# An antibody Fv against a Xanthomonadales polyhydroxyalkanoic acid system family protein

Target sequence: MSSILIIHQHNCSKNEACQRAEHMLDDIANDYNLKIEHDGDGQIYFSGSGIQGEVEINHEEIHISASLGFLMLAFKPIISDKIKNKLEEIF

Starting Fv, numbered sequentially along each chain: VH: EVQLVQSGAEVKKPGASVKVSCKASGYTFTKYYIHWVRQAPGQGLEWMGRINAKSGSTNYAQKFQGRVTMTRDTSISTAYMELSRLRSDDTAVYYCARGRLLYWGQGTLVTVSS VL: QSVLTQPPSVSEAPRQRVTISCSGSSSDLEAFIIHWYQQLPGKAPKLLIYYIGKRAAGVSDRFSGSKSGTSASLAISGLQSEDEADYYCAAYDIITQEWVFGGGTKLTVL

A model of the two together, with the target as the first chain:
């Protein structure tokens, strides 16, 4: 298994950062057929064919941790870059 | 103030079931998951599973799959954990916790003895 | 059955510094977002630190956390008798999709 860990700074309130991250993940979920589950305390679980992980949001940062299945390994740089670019766009 | 208040201690015989309640207050119950974590005497913390308070959807730790049932009643802001076919090594303090395990109930001691 | 390994106990003199380790396999721990909990005797666990040393509200700056590769550490400086407790590292295991706790470390202040 290969993994991605992305840490992104934000200057929003925790509630605002959560709302923006949830919207981003819902859009990604529609595009890639992922199941998204919102824990409500700044934790979001996601899973789909070949990708699974979590998002943790605190008062200063957004942390994204994902595990890629064997068949998704070739897409790791693309997936990582997409997430980083989207985070820069919304924050 | 966020509070999670759990039901009282229970003594059970092997083979029985136990159902522990966790009443939430101080927040919107349906916006947060409830987790259940247990701790055997003198031992560490063990995550049992979580429930989405809004949908009722659950995720159980593999160890407890088939023996644990987590439910909730949104009308009284209460989560429940039921563990069946109890055995002596199920003796533990059972905790409920909200969200990313930030707010915890006071714990419920369940003793399983013959 | 813990993926996260902690020493079972540590001890140190008052006013000194102690470090509690949390380790796992390189493929697991590198992706995990590590948290630390304090459990005082007879009490429910309390969140101290979430990833990269962020302290929870009301937690003294004597507590700090760090992570390097497959190892995470909780450091407590200026030890006080009130710090005697059990300490747990925790993470959401993104592979098994379960929360996991380390085995716990009992801190004694001698």
């Amino acid at each position: 298994m290969s993994s991605i860990l992305i840490i992104h700074q934000h200057n929003c309130s925790k509630n605002e950062a959560c709302q923006r991250a949830e919207h981003m993940l819902d859009d990604i979920a529609n595009d890639y057929n992922l199941k998204i589950e919102h824990d409500g305390d700044g934790q979001i679980y996601f899973s789909g064919s070949g990708i699974q992980g979590e998002v943790e949001i605190n008062h200063e940062e957004i942390h994204i941790s994902a595990s890629l299945g064997f068949l998704m390994l070739a897409f790791k740089p693309i997936i990582s870059d997409k997430i980083k670019n989207k985070l820069e766009e919304i924050f | 103030e966020v509070q999670l208040v759990q039901s009282g201690a229970e003594v059970k015989k092997p083979g029985a079931s136990v159902k522990v309640s966790c009443k939430a207050s101080g927040y919107t119950f349906t916006k947060y998951y409830i987790h259940w974590v247990r701790q055997a005497p003198g031992q560490g913390l063990e995550w049992m599973g979580r429930i989405n308070a809004k949908s009722g959807s659950t995720n159980y730790a593999q160890k407890f799959q088939g023996r644990v049932t987590m439910t909730r009643d949104t009308s009284i802001s209460t989560a429940y954990m039921e563990l069946s076919r109890l055995r002596s090594d199920d003796t533990a303090v059972y905790y409920c916790a909200r969200g990313r395990l930030l707010y915890w109930g006071q714990g419920t001691l369940v003793t399983v003895s013959s | 059955q813990s993926v996260l390994t902690q020493p079972p106990s540590v001890s140190e003199a008052p006013r000194q510094r102690v470090t509690i380790s949390c380790s796992g396999s390189s493929s697991d721990l590198e992706a995990f977002i590590i948290h630390w909990y304090q459990q005082l005797p007879g009490k429910a666990p309390k969140l101290l630190i979430y990833y990269i040393g962020k302290r929870a509200a009301g937690v003294s700056d004597r507590f700090s956390g760090s992570k390097s590769g497959t190892s995470a550490s909780l450091a407590i400086s200026g030890l006080q008798s009130e710090d005697e407790a059990d300490y747990y590292c925790a993470a959401y295991d993104i592979i098994t999709q379960e929360w996991v706790f380390g085995g716990g470390t009992k801190l004694t202040v001698l």

All structures and binding effects here are computed, not measured.

## VH R50L

Can leucine replace R50 in CDR-H2? The swap is predicted to be strongly deleterious. Arginine forms a salt bridge with target E37 and rests against target Y45, while the variant cannot be placed reliably. Leucine cannot pair with a carboxylate, a likely reason. The starting design remains the current lead.

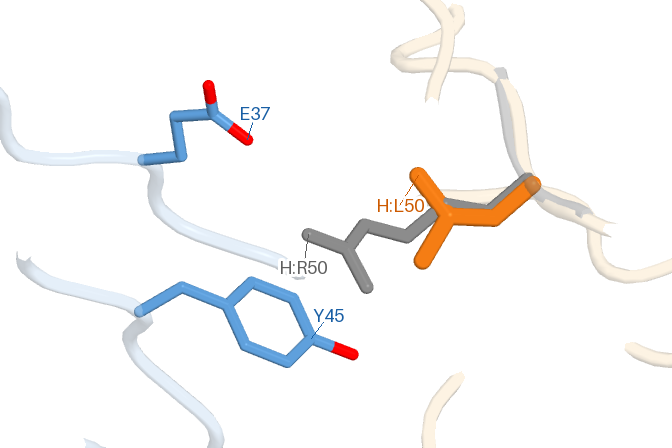
VH R50L laid onto the earlier pose, with the old side chain gray, the new one orange and target E37 and Y45 blue. The close-ups each come from a single predicted structure, whose polar contacts are dashed; a bond that most other predictions lack is treated as absent in the text.

## VH Y33F

What does removing this CDR-H1 hydroxyl do? It is predicted to be beneficial, making this the current lead. Tyrosine hydrogen-bonds to target E37. Phenylalanine instead lies against target E37, H38, D39 and Y45, and its backbone hydrogen-bonds to D39. VH S57 now bonds to E37, which may make the hydroxyl dispensable.

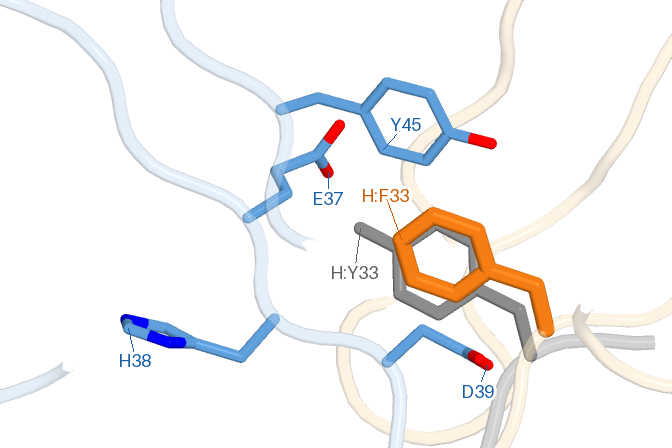
VH Y33F with target E37, H38, D39 and Y45.

## VH F33W

How does a larger ring fare here? The prediction is deleterious, so F33 stays. Tryptophan keeps the bond to target D39 and adds one to the target H38 backbone, but loses contact with target Y45. The bulkier ring may fit this surface less well.

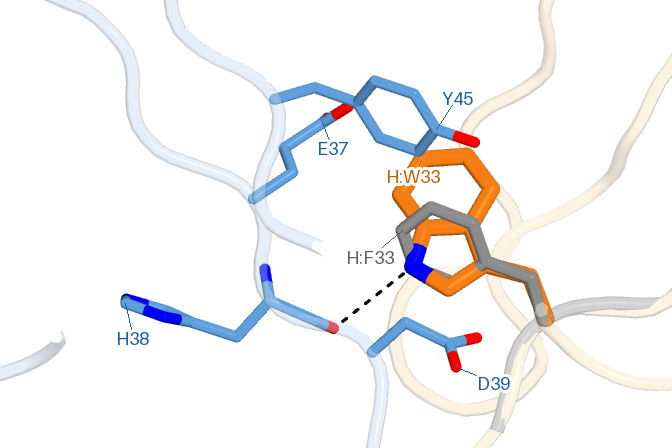
VH F33W with target E37, H38, D39 and Y45.

## VH R50D and VL Y92I

What follows a charge reversal in CDR-H2 plus a smaller CDR-L3 residue? The pair is predicted to be strongly deleterious and is dropped. No dependable binding arrangement emerges. Aspartate would probably repel target E37, and isoleucine removes a ring that meets target Y45 and E54. The first step points to R50, though either swap could contribute.

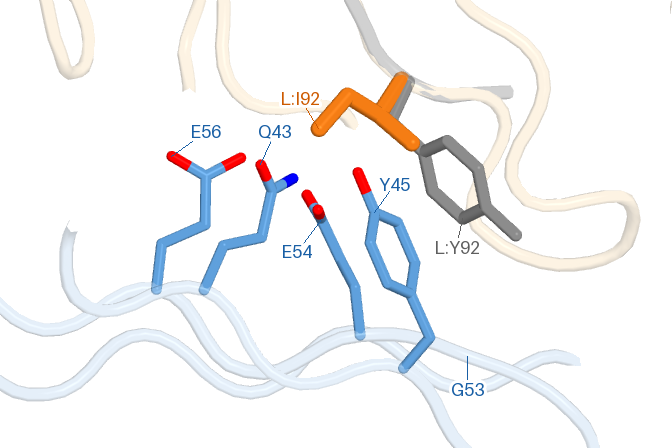
VL Y92I laid onto the earlier pose, with target Q43, Y45, G53, E54 and E56.

## VL Y92A and I94F

Can bulk move between these CDR-L3 positions? The modelled effect is deleterious, and neither swap is kept. Alanine gives up the tyrosine's contacts with target Y45 and E54. F94 still covers target S65 through S67, but loses target G53 and a backbone hydrogen bond to target Q52. Either loss could matter.

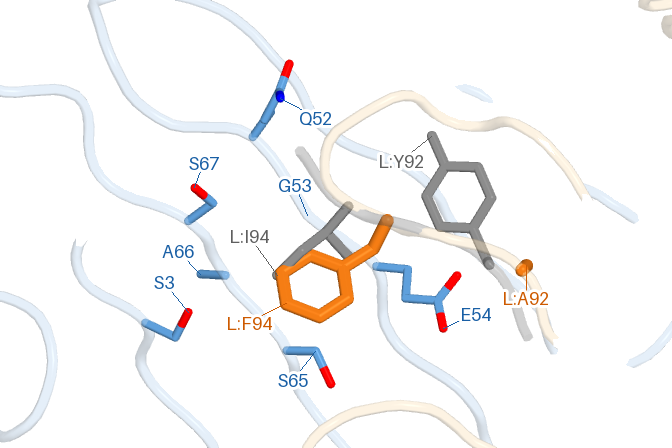
VL Y92A and I94F with target S3, Q52, G53, E54, S65, A66 and S67.

## VH Y32P and F33Y

What if CDR-H1 takes a proline and regains Y33? A strongly deleterious result is predicted, leaving the current lead unchanged. Y32 lies against target G40 and D41, whereas the variant has no reliable placement. Only P32 distinguishes it from the starting design, so removing that ring or constraining the loop is the likely cause.

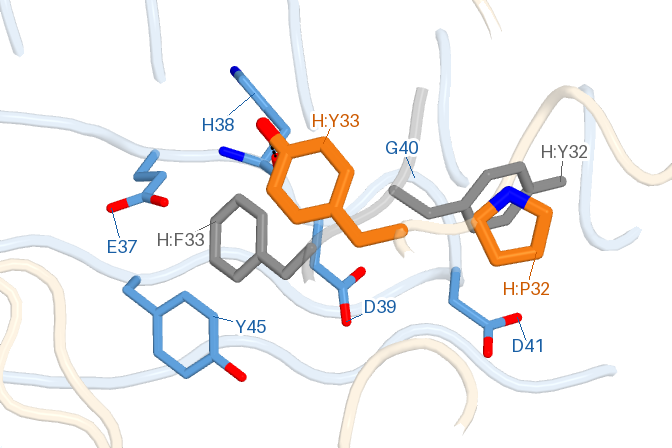
VH Y32P and F33Y with target E37, H38, D39, G40, D41 and Y45.

## VH S57A

Does this CDR-H2 serine need its hydroxyl? Removing it is predicted to be neutral, and S57 stays. The hydrogen bond to target E37 gives way to a glancing contact. That bond seems expendable, perhaps because VH R50 still pairs with E37.

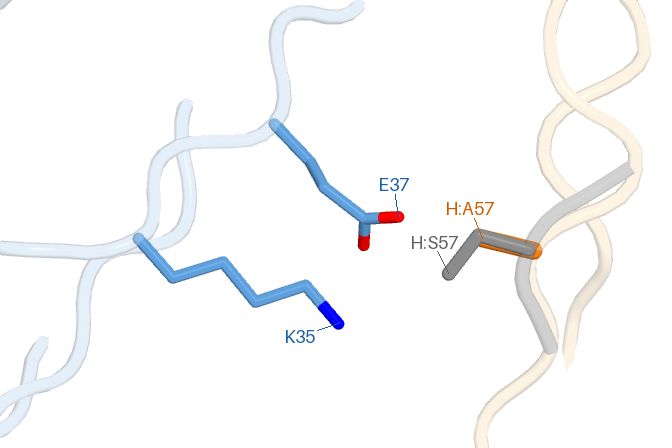
VH S57A with target K35 and E37.

## VH F33L and S57F

How do leucine in CDR-H1 and phenylalanine in CDR-H2 fare together? They come out neutral in the prediction and are not adopted. L33 loses target H38 but retains target E37, D39 and Y45, along with the backbone bond. F57 trades serine's hydrogen bond for light contact with target K35 and E37. Position 33 may not need a ring.

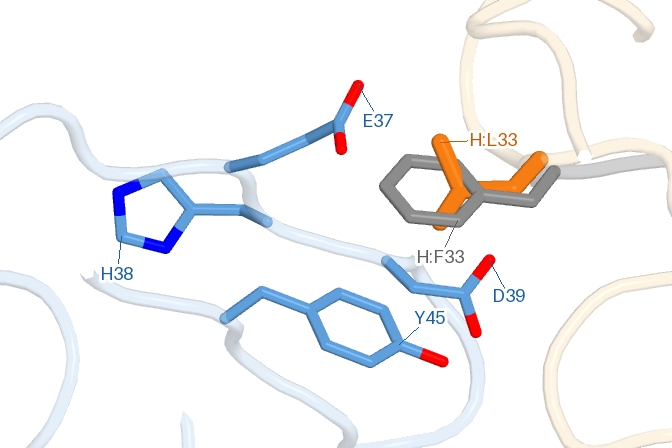
VH F33L with target E37, H38, D39 and Y45.

## VL A31I and I95A

What about enlarging a CDR-L1 residue while trimming one in CDR-L3? The pair is predicted to be beneficial and joins the current lead. I31 loses alanine's backbone hydrogen bond to target S65, while A95 keeps its backbone bond to target Q52. Elsewhere, VH S57 switches from target E37 to K35, and VH R100 moves away from the like-charged target K14. That shift may help, but neither swap can be credited alone.

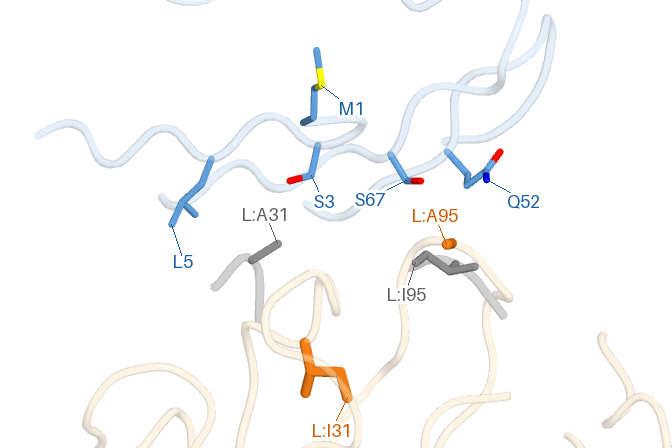
VL A31I and I95A with target M1, S3, L5, Q52 and S67.

## VL E30G and I94L

What comes of glycine in CDR-L1 with leucine in CDR-L3? The computed effect is neutral, so the current lead stands. Glycine loses glutamate's hydrogen bond to target S3. Leucine keeps target S65 and A66, exchanging target Q52 and S67 for G53 and E54. This patch appears to accept either aliphatic shape.

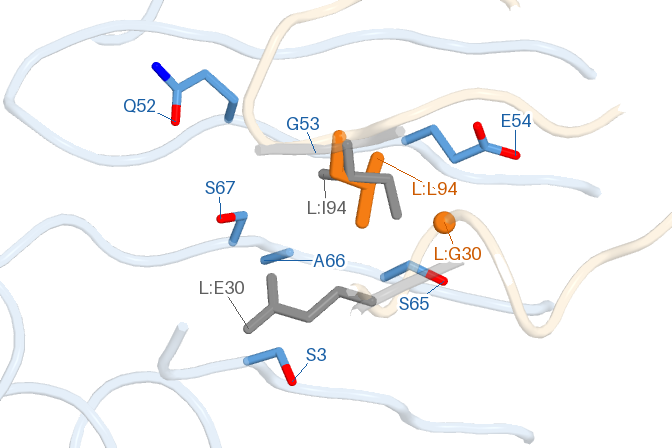
VL E30G and I94L with target S3, Q52, G53, E54, S65, A66 and S67.

## VH F33P and VL A95P

Can CDR-H1 and CDR-L3 each take a proline? This step is predicted to be strongly deleterious and is discarded. The variant cannot be docked with confidence. Both original residues hydrogen-bond through their backbones, F33 to target D39 and A95 to target Q52. Proline lacks an amide hydrogen and restricts loop shape, so it could disrupt either site.

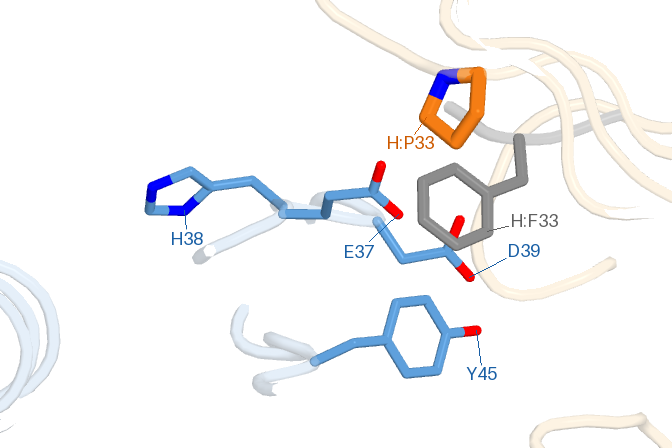
VH F33P with target E37, H38, D39 and Y45.

## VL I33S and G53N

Do small polar residues in CDR-L1 and CDR-L2 matter? The prediction is neutral, and neither is retained. I33 only grazes target E54, while S33, G53 and N53 make no lasting target contact. There was probably little to lose in this arrangement.

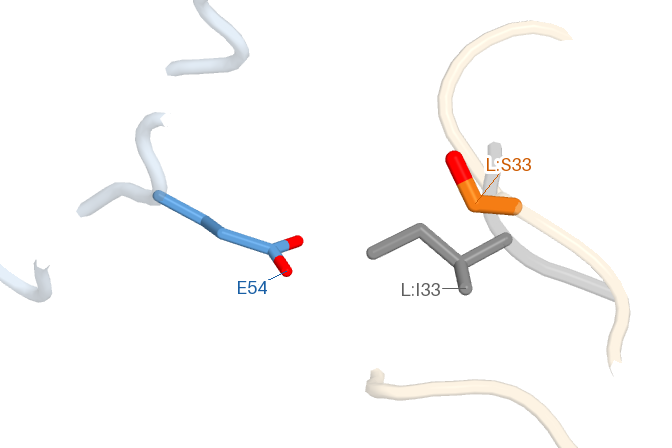
VL I33S with target E54.

## VH R98E and R100K

What happens when both CDR-H3 arginines are replaced? The swaps are predicted to be beneficial and enter the current lead. E98 gives up arginine's salt bridge with target D41. K100 keeps contact with target Q43 and adds a hydrogen bond to the target D39 backbone. VL F32 also gains target I7 and H63, and VL I33 gains target Y45. These additions may outweigh the lost bridge, though the two swaps are not separated.

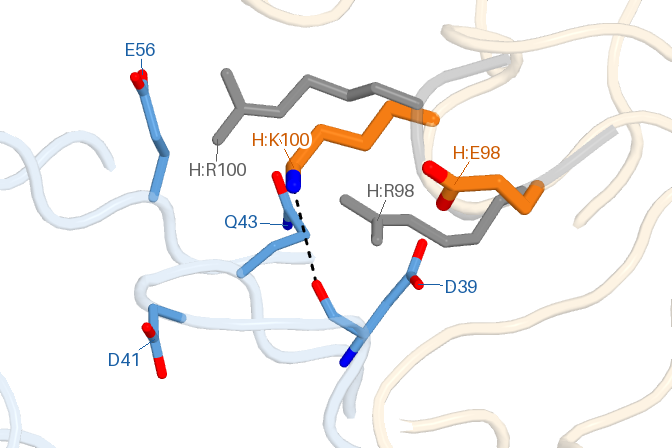
VH R98E and R100K with target D39, D41, Q43 and E56.

## VH Y32F and VL F32Y

Can CDR-H1 shed a hydroxyl while CDR-L1 gains one? The exchange is predicted to be deleterious and is not kept. VH F32 still meets target G40, but VL Y32 loses phenylalanine's contacts with target L5, I7, H63 and S65. The VL K54 salt bridge to target E56 also disappears. A hydroxyl may suit the partly hydrophobic patch poorly, although neither swap is tested alone.

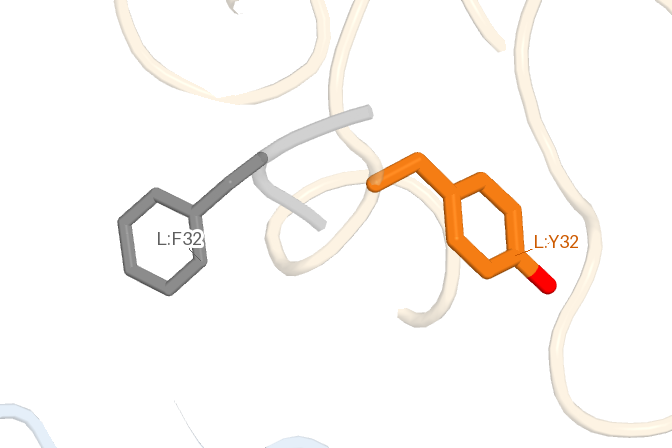
VL F32Y, with the old binder laid onto the new pose and no target residue close enough to draw.

## VL K54Q and I94S

How do glutamine in CDR-L2 and serine in CDR-L3 fare? Their predicted effect is deleterious, so the current lead holds. Q54 loses the salt bridge to target E56 and only brushes target N58. S94 replaces isoleucine's packing over target S65 through S67 with hydrogen bonds to target Q52 and S67. These apparently do not offset the lost charge pair and nonpolar contact.

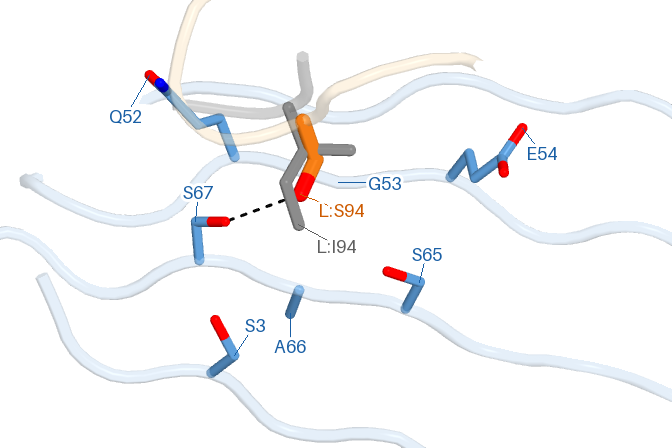
VL I94S with target S3, Q52, G53, E54, S65, A66 and S67.

## The resulting design

The best design carries VH Y33F, R98E and R100K with VL A31I and I95A. It is predicted to be far better than the start, with a confidently modelled interface.

Its sequence: VH: EVQLVQSGAEVKKPGASVKVSCKASGYTFTKYFIHWVRQAPGQGLEWMGRINAKSGSTNYAQKFQGRVTMTRDTSISTAYMELSRLRSDDTAVYYCAEGKLLYWGQGTLVTVSS VL: QSVLTQPPSVSEAPRQRVTISCSGSSSDLEIFIIHWYQQLPGKAPKLLIYYIGKRAAGVSDRFSGSKSGTSASLAISGLQSEDEADYYCAAYDIATQEWVFGGGTKLTVL

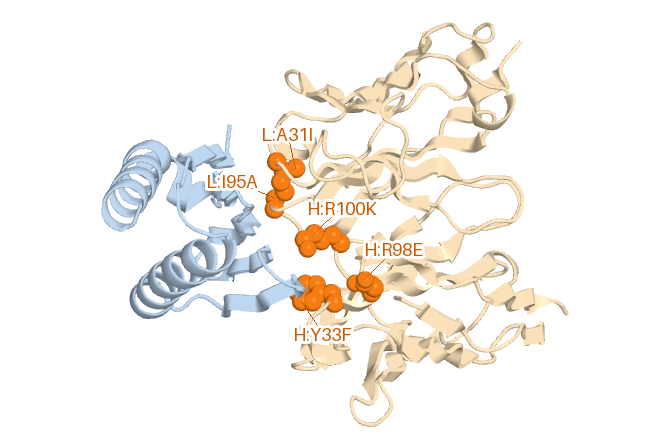
The final complex, with the target pale blue, the binder pale orange and side chains that differ from the start as orange spheres.

## What this target wants

Along the target's acidic stretch from E37 to D41, the predictions favor arginine at VH 50 to pair with E37. They also favor a medium-sized nonpolar residue at VH 33 that reaches target Y45 and bonds to target D39 through its backbone. Phenylalanine does better than tyrosine or tryptophan, and leucine appears tolerated. A ring at VH 32 covers target G40, and VH K100, introduced together with E98, reaches the target D39 backbone.

In VL, the evidence comes from paired swaps and is less certain. It favors F32 against target L5, I7 and H63, K54 opposite target E56, Y92 against target Y45, and isoleucine or leucine at 94 over target S65 and A66.

The predictions argue against removing the VH R50 charge, placing proline in the contacting loops, or making VL 32 and 94 more polar. Extra hydrogen bonds do not guarantee a gain when packing is lost.